# Fitting an antibody to the charged and oily face of a RelE/StbE toxin

The chemical problem here is that a binder has to deal with charge and grease side by side. The target, a RelE/StbE family addiction module toxin from Treponema pedis, presents an N-terminal strand next to helices where lysines, arginines and a glutamate sit among aliphatic side chains.

Target sequence: MTVVLTNAAKKNLKALDKTAAKEIIKYLREIERLENPKIKGKSLKGNLSGLWRYRVMNYRILCRILEDKMIIYVIKIGHRKDVYSRIPVQV

Starting antibody Fv: VH: EVKLVESGPELKKPGETVKISCKASGFTFTDYYMNWVKQAPGKGLKWMGWINANTGIPTYADDFKGRFAFSLETSASTAYLQINNLKNEDTATYFCARMDYYGDDSTYWGQGTTLTVSS VL: DIVMTQAPATLSVTPGDRVSLSCRASQSDDVSVYWYQQKSHESPRLLLKYDNTLDSGIPSRFSGSGSGSDFTLTINSVEPEDVGMYYCQNDNPLSITFGGGTKLEIK

Here is the predicted structure of the unmutated complex.
């Protein structure tokens, strides 16, 4: 699978502490190597249905897994306290 | 020091095949995406696609789905662009580039490989 | 795909002038731009990323602004060495595209 970040997600990552950003990038590279990206993380429910979530320390990575395109589309990265609000989702 | 060194100029005829190399140094090759960019004489830059050196998976821009193939030799830190069934319109300079993928990096370019396709 | 439209096509200036180069994207959602300089017979050089962040080693006379679909590269005081082509690049992860370029030349 290929991990692809939206420009918004790249801006989220740029705004984080550099140590945290490095750990998140390392985690995303590990996810790219997985045969099944869903062995880690969880599906989200309710109004966030259709999104997948990964955890790195106190941070969360929100994405869509596009299995037909072999793409993991990262749409938001943020602290667990903030990440679930104002998600740029077109559902 | 990040460096991308491309193979030398190519003179080809229509119908032939060319393989351009891009040798990387100064970074962990398998951590990055390698991009290919075409610039026809007197024209602007056109993104051809990328190959993920972490996974070996290429992605092609729509105009480059077909005769164009990206590949890697990870043991040699080298990316390749192969163009089959060359056409006159393939005459261009071809750049390899390591572009910022995660928002934490710069963009590094090869020196460009000039390809001339003529009868 | 996102079309990047640059204006003007050519900009003729005097050293010391303040100049602005326009880049407009065909959509306003999830667009960010990178700016490149390409001198004659050279490879492109990154100037700005994420609309307004200078790359390392780029002179402070270069600056970027804009958001949504409209982006601007500003050269506060043009130097003779700034002659060349300037390209904006959309960094949409599904389709990377370049603008057609602006040629900067000295009168």
């Amino acid at each position: 699978m290929t991990v692809v970040l939206t420009n918004a997600a790249k801006k989220n990552l740029k705004a984080l502490d550099k140590t945290a950003a490095k750990e998140i990038i390392k985690y995303l590279r590990e996810i790219e190597r997985l045969e099944n990206p869903k062995i880690k993380g969880k599906s989200l429910k309710g109004n966030l249905s259709g999104l997948w979530r990964y955890r790195v320390m106190n941070y969360r990575i929100l994405c869509r897994i596009l299995e037909d395109k072999m793409i993991i589309y990262v749409i938001k990265i943020g602290h667990r306290k903030d990440v679930y609000s104002r998600i740029p989702v077109q559902v | 020091e990040v460096k991308l060194v491309e193979s030398g100029p190519e003179l080809k005829k229509p119908g032939e095949t060319v393989k351009i190399s891009c040798k990387a140094s100064g970074f962990t090759f398998t951590d990055y995406y390698m991009n290919w960019v075409k610039q026809a004489p007197g024209k602007g830059l056109k993104w051809m696609g990328w190959i993920n050196a972490n996974t070996g998976i290429p992605t092609y821009a729509d105009d480059f789905k077909g005769r164009f193939a990206f590949s890697l030799e990870t043991s040699a830190s080298t990316a390749y662009l192969q163009i089959n069934n060359l056409k006159n319109e393939d005459t261009a300079t071809y750049f390899c580039a390591r572009m910022d993928y995660y928002g934490d990096d710069s963009t590094y370019w090869g020196q460009g490989t000039t390809l001339t396709v003529s009868s | 795909d996102i079309v990047m439209t640059q204006a003007p096509a050519t900009l003729s200036v005097t050293p010391g002038d303040r100049v602005s180069l326009s880049c407009r994207a065909s959509q306003s959602d999830d667009v960010s731009v990178y700016w490149y300089q390409q001198k004659s017979h050279e490879s492109p050089r990154l100037l700005l990323k994420y609309d307004n962040t200078l790359d390392s080693g780029i002179p402070s006379r270069f600056s970027g602004s804009g958001s949504g679909s409209d982006f601007t590269l500003t050269i506060n005081s043009v130097e003779p060495e700034d002659v060349g082509m300037y390209y904006c690049q959309n960094d949409n992860p599904l389709s990377i595209t370049f603008g057609g370029g602006t040629k900067l030349e000295i009168k």

All structures and binding outcomes below are computed predictions, and none is an experimental measurement. Numbering is sequential along each chain rather than following an antibody scheme. Binder residues are marked heavy or light, and all others belong to the target.

In the starting model, the first two heavy loops meet target T2, V3, R29, E32 and R33, while heavy Y102 rests against L5, L13 and I25. The light chain covers parts of the stretch from V4 to K14. Each round edits the incumbent, the best design so far, and is compared with it.

## Round 1: light D91→N

Provided light D91→N is present, the binder's hold is predicted to tighten. This CDR-L3 residue gives up a salt bridge to target K10 and makes a backbone hydrogen bond to N7. Asparagine has nearly the shape of aspartate without the charge, so one reading is that stripping water from the carboxylate costs more than the bridge repays. The edit is carried forward.

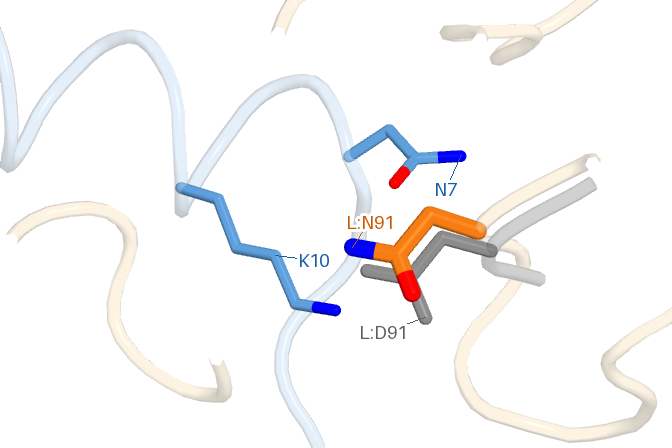
Light D91→N beside target N7 and K10, with the old side chain gray, the new one orange and target residues blue. Dashes in these pictures mark polar contacts in a single prediction; the discussion ignores those that don't recur across predictions.

## Round 2: heavy Y33→F

So here's the deal with heavy Y33→F: it is predicted to bind better. Removing the hydroxyl in CDR-H1 costs hydrogen bonds to target E32 and the V3 backbone. The ring keeps T2, however, and now reaches V4, as does heavy W50. Closer nonpolar contact with the strand seems to outweigh the lost bonds, and this becomes the incumbent.

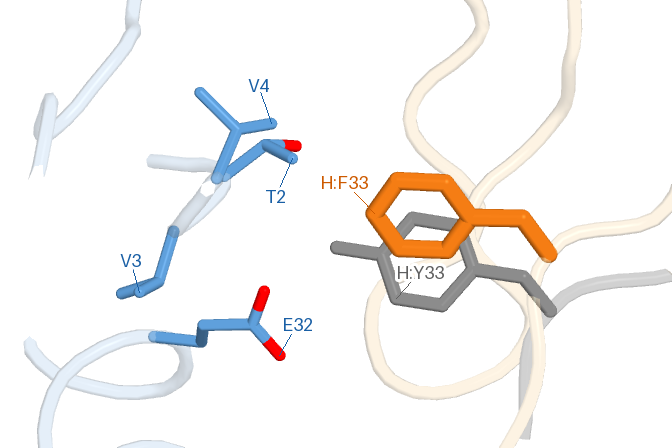
Heavy Y33→F with target T2, V3, V4 and E32.

## Round 3: heavy N54→Y

Put simply, heavy N54→Y makes the modelled binder stick far less tightly. The CDR-H2 asparagine hydrogen-bonds to target E32, R33 and the R29 backbone, whereas tyrosine only leans on R33. Heavy T55 also loses E32. New salt bridges elsewhere do not rescue the design, which suggests that a compact amide, able to both donate and accept hydrogen bonds, suits this helix. Asparagine stays.

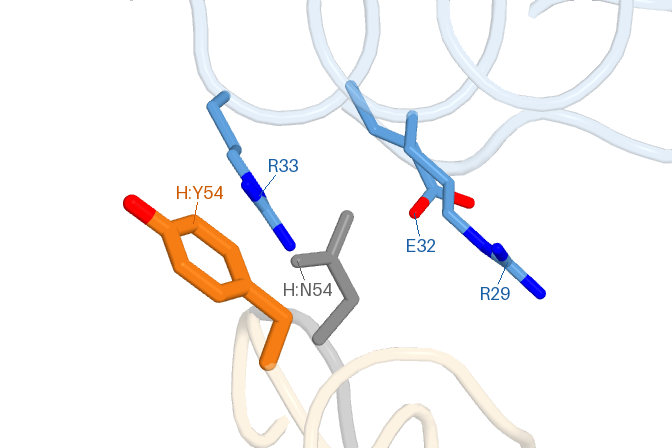
Heavy N54→Y with target R29, E32 and R33.

## Round 4: light S32→E

With light S32→E in place, the hold is expected to loosen. Both residues touch target N7 from CDR-L1. Elsewhere, light D30 loses T6 and heavy Y101 gains a backbone hydrogen bond to K10. The longer, charged side chain may be awkward here, but the contacts give no clear cause. The edit is dropped.

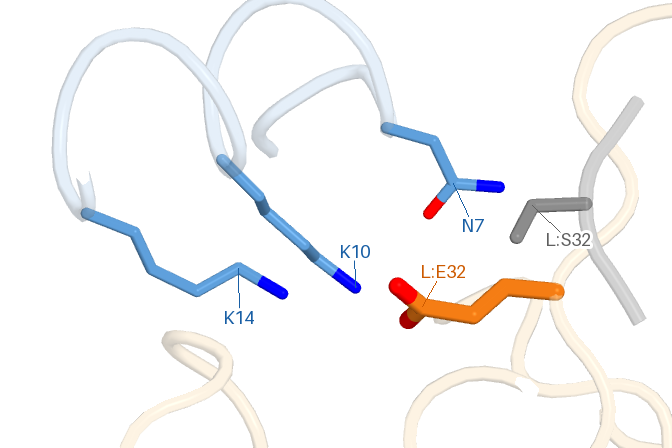
Light S32→E with target N7, K10 and K14.

## Round 5: light Y50→E and light P93→Y

The variant with light Y50→E and light P93→Y is predicted to bind far worse. Beforehand, the CDR-L2 tyrosine only grazes target K10 and K14, and the CDR-L3 proline sits against V4, L5 and T6. The variant cannot be placed reliably on the target, so there are no new contacts to interpret. Neither edit can be blamed individually, and neither is kept.

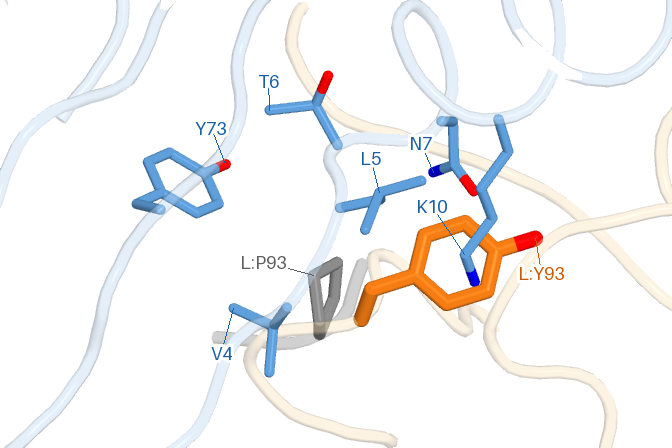
Light P93→Y, laid onto the earlier design's pose, with target V4, L5, T6, N7, K10 and Y73.

## Round 6: light D29→V

Light D29→V leaves the modelled binder sticking about as before. Either residue at this CDR-L1 position merely brushes target Q90, near the C terminus, so the site appears too peripheral for its charge to matter much. Light N91 gains a hydrogen bond to N7, while light P93 loses L5. The incumbent stands.

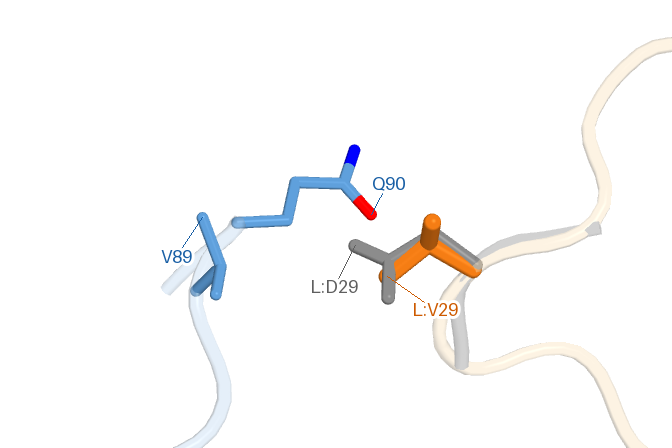
Light D29→V with target V89 and Q90.

## Round 7: light N91→D

Provided light N91→D is present, the predicted hold loosens. In the incumbent's model, the asparagine is only faintly in contact with target N7 and K10. Aspartate makes a backbone hydrogen bond to N7 and restores the K10 salt bridge, yet still loses. That fits round 1: a contact shows what a charge gains, but hides what it pays to leave water. Asparagine remains.

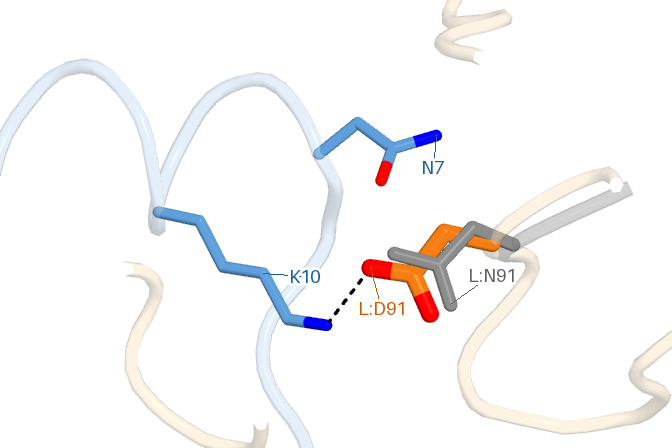
Light N91→D with target N7 and K10.

## Round 8: heavy G103→L

Here's the deal with heavy G103→L: computed binding improves. Glycine in CDR-H3 hardly reaches target K10, whereas leucine settles among L13, K14, A21 and I25. Covering this largely nonpolar helical patch is the likely benefit. Neighbours may help too, as heavy D100 gains contact with K10, heavy D105 forms a salt bridge to K14, and light N91 hydrogen-bonds to N7. Leucine is carried forward.

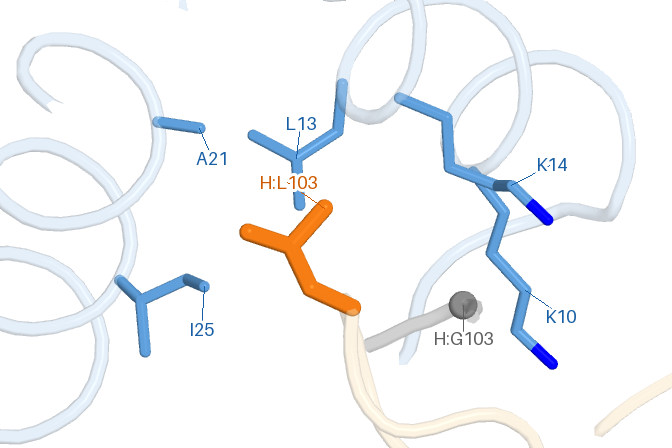
Heavy G103→L with target K10, L13, K14, A21 and I25.

## Round 9: heavy T55→V and light P93→V

Put simply, heavy T55→V and light P93→V together make the modelled binder stick more tightly. In CDR-H2, swapping a hydroxyl for a methyl keeps target E32 and adds R33, plausibly through the carbon stems of those side chains. In CDR-L3, valine keeps V4 but lets go of T6. Heavy N52 and heavy I57 also close in on T2 and M1, respectively. Both edits join the incumbent, with their separate contributions unknown.

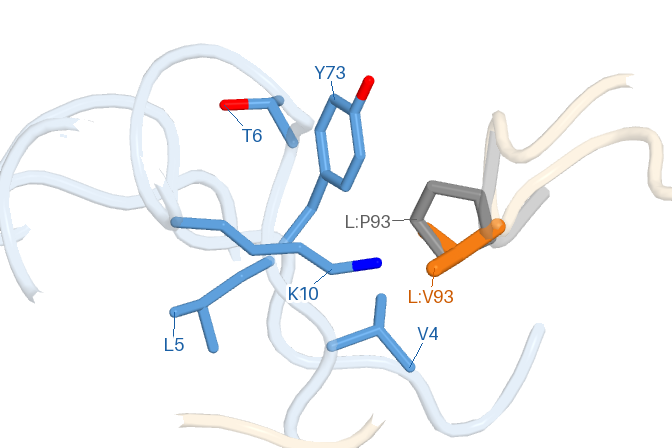
Light P93→V with target V4, L5, T6, K10 and Y73.

## Round 10: heavy N54→F and light N91→D

With heavy N54→F and light N91→D both present, the hold is predicted to loosen. Phenylalanine still lies against target R29 and R33 but cannot reproduce the asparagine's hydrogen bonds. The aspartate trades an N7 hydrogen bond for the K10 salt bridge. Since it is already unfavorable alone in round 7, the ring's share of the loss is uncertain. Both edits are discarded.

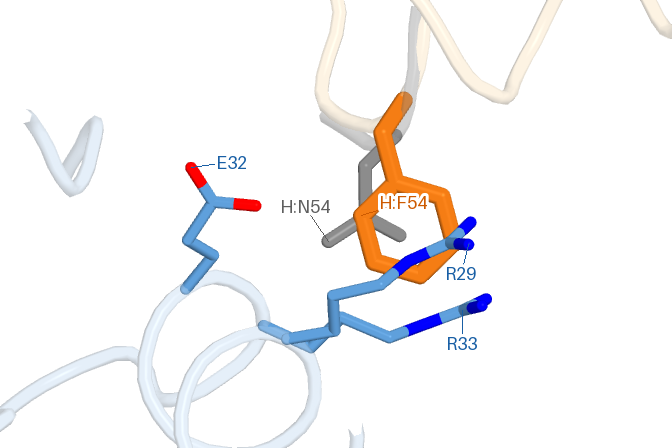
Heavy N54→F with target R29, E32 and R33.

## Round 11: light N91→L

The light N91→L variant is predicted to bind about the same. Leucine loses the hydrogen bond to target N7 and only skims N7 and K10, while heavy F33 slips off V4. This suggests that asparagine's advantage over aspartate owes more to being neutral than to that hydrogen bond. The incumbent is unchanged.

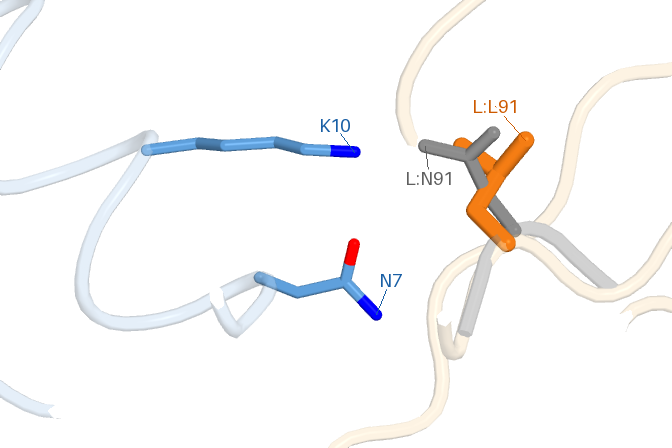
Light N91→L with target N7 and K10.

## Round 12: light N91→D

Light N91→D, applied to the current incumbent, makes the modelled binder stick less tightly. The residue now bonds to target N7 through its backbone and bridges to K10, while light Y50 loses contact with K10. The apparent penalty on this acid thus survives the changes from rounds 8 and 9. Asparagine is retained.

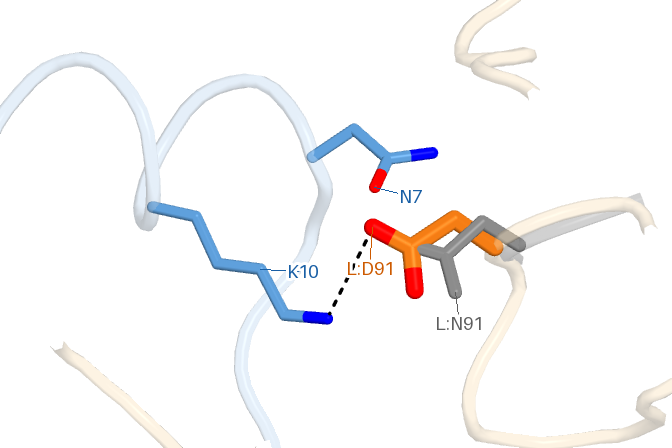
Light N91→D beside target N7 and K10.

## Round 13: heavy L103→V and light N91→Y

Provided heavy L103→V and light N91→Y are both present, the predicted hold loosens sharply. The shorter valine keeps target I25 but loses L13, K14 and A21. Tyrosine lies against K10 and makes a backbone hydrogen bond to N7. Heavy T30 and heavy Y101 also lose their hydrogen bonds to R29. Poorer coverage of the patch, crowding by the ring, or both could be responsible. Neither edit goes forward.

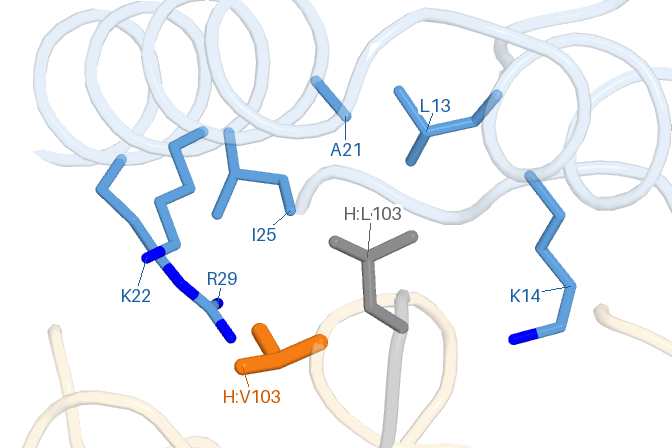
Heavy L103→V with target L13, K14, A21, K22, I25 and R29.

## Round 14: light L94→Y

So here's the deal with light L94→Y: it is expected to bind worse. The CDR-L3 leucine touches target Y73, whereas tyrosine reaches L66, K69 and I71. Heavy Y101 and heavy Y102 gain strand contacts, but heavy F33 and heavy W50 both lose V4, and heavy T30 loses its bond to R29. The bigger ring may shift the binder away from a better fit. Leucine stays.

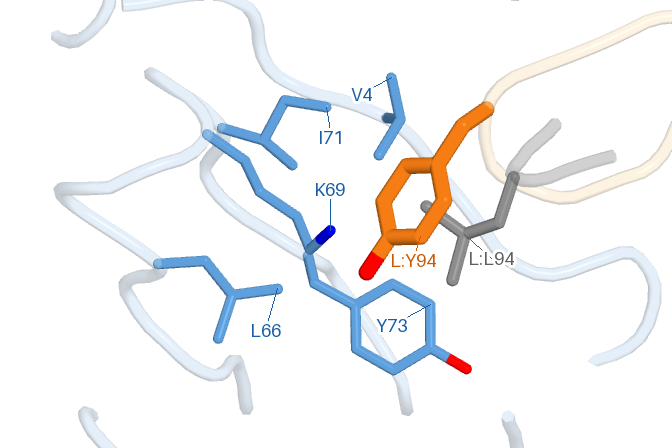
Light L94→Y with target V4, L66, K69, I71 and Y73.

## Round 15: heavy W50→F

Put simply, heavy W50→F leaves predicted binding much as before. The smaller CDR-H2 ring touches target T2 instead of V4, while light L94 picks up V4 and I71. That handover may explain the tolerance, despite some lost contact with R33 and K10. The incumbent keeps tryptophan.

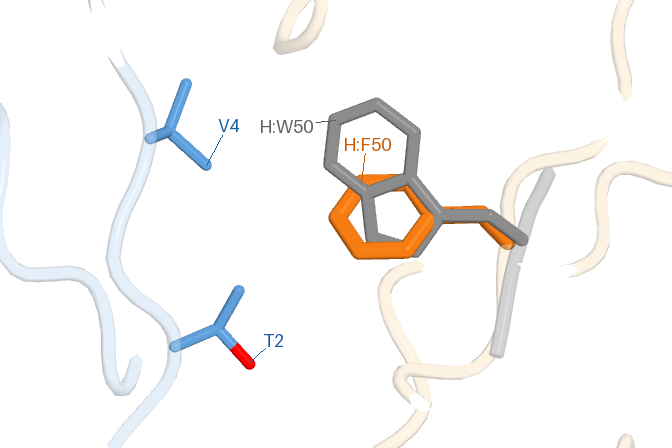
Heavy W50→F with target T2 and V4.

## Round 16: heavy Y101→E

With heavy Y101→E in place, the computed hold loosens. The CDR-H3 tyrosine hydrogen-bonds to target R29, but glutamate only grazes K10 and forms no salt bridge. Heavy T30 and heavy N54 lose contacts with R29 too, and heavy Y102 loses L28. Tyrosine apparently helps seat several loops against this helix, and it is retained.

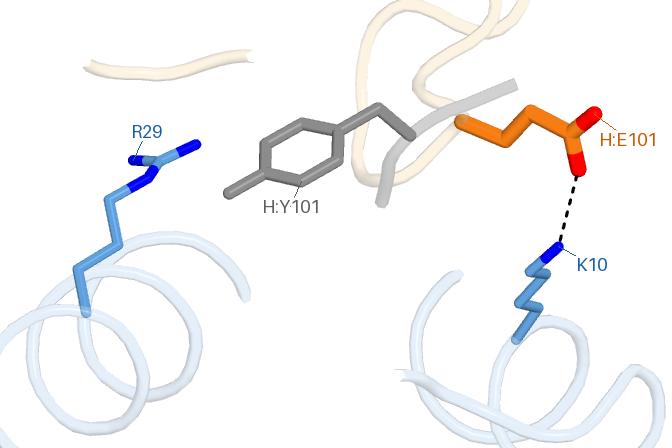
Heavy Y101→E with target K10 and R29.

## Round 17: heavy L103→T

The heavy L103→T variant binds about the same in the prediction. Threonine keeps target L13 and K14 while giving up A21 and I25. Heavy D105 gains contact with K14, and light Y50 loses K10 and K14. Partial coverage of the patch therefore seems sufficient. Threonine is about valine's size, so shortening alone is a doubtful explanation for round 13. Leucine remains in the incumbent.

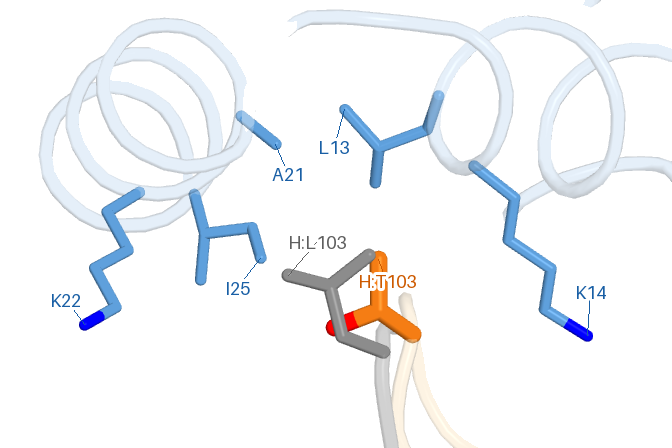
Heavy L103→T with target L13, K14, A21, K22 and I25.

## Round 18: light Y50→W

Light Y50→W leaves the modelled binder sticking about as tightly as before. The larger CDR-L2 ring adds target N7 and K11 to its contacts with K10 and K14, while light S32 loses N7. Spreading farther over this polar surface seems to bring no net benefit, and the edit is not adopted.

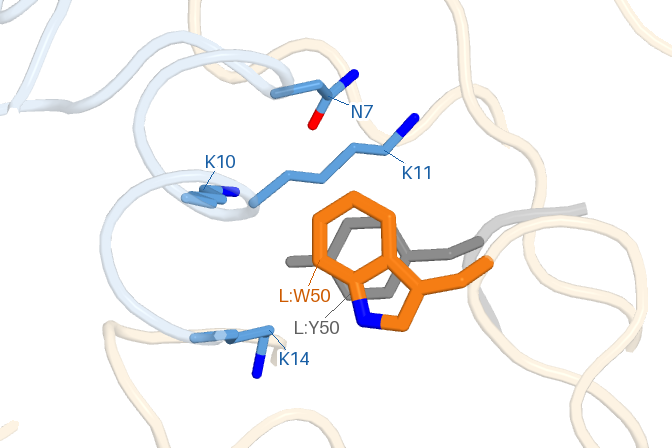
Light Y50→W with target N7, K10, K11 and K14.

## The overall best design

The incumbent from round 9 finishes on top. It carries heavy Y33→F, heavy T55→V, heavy G103→L, light D91→N and light P93→V. It is predicted to bind far better than the start, and its interface is modelled with confidence.

Final sequence: VH: EVKLVESGPELKKPGETVKISCKASGFTFTDYFMNWVKQAPGKGLKWMGWINANVGIPTYADDFKGRFAFSLETSASTAYLQINNLKNEDTATYFCARMDYYLDDSTYWGQGTTLTVSS VL: DIVMTQAPATLSVTPGDRVSLSCRASQSDDVSVYWYQQKSHESPRLLLKYDNTLDSGIPSRFSGSGSGSDFTLTINSVEPEDVGMYYCQNNNVLSITFGGGTKLEIK

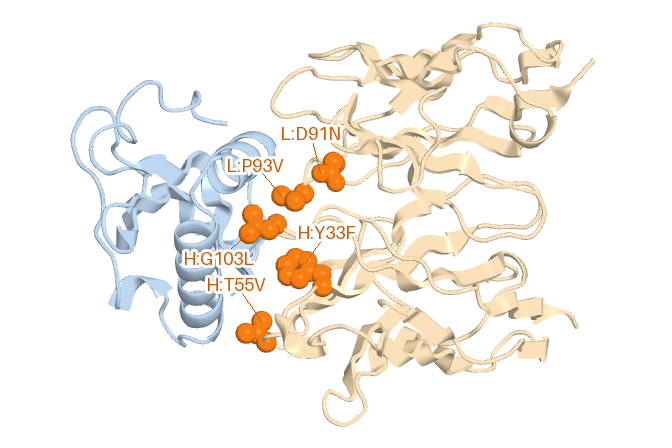
The whole final complex, with the target pale blue, the binder pale orange and side chains that differ from the start as orange spheres.

## What this target wants from a binder

The predictions favor nonpolar cover over the strand at target T2 and V4. Phenylalanine beats tyrosine at heavy 33, and either tryptophan or phenylalanine serves at heavy 50. Valine at light 93 is favored together with valine at heavy 55, though only the pair is tested. On the helical patch, heavy Y102 covers L13, I25 and L28, and heavy 103 does best with a side chain reaching L13 and K14, as both leucine and threonine do.

Around target R29, E32 and R33, the models favor well-placed hydrogen bonds, particularly from the amide of heavy N54 and from heavy Y101. Near N7 and K10, they favor a neutral, moderately sized residue at light 91, such as asparagine or leucine.

The predictions argue against adding acids just because lysines are nearby. Heavy D31, heavy D100 and heavy D105 do form salt bridges in the final model, but acids at light 32, light 91 and heavy 101 each weaken predicted binding. Tyrosine is also disfavored at heavy 54, where it replaces a hydrogen-bond network, and at light 94, where its new contacts come with losses elsewhere.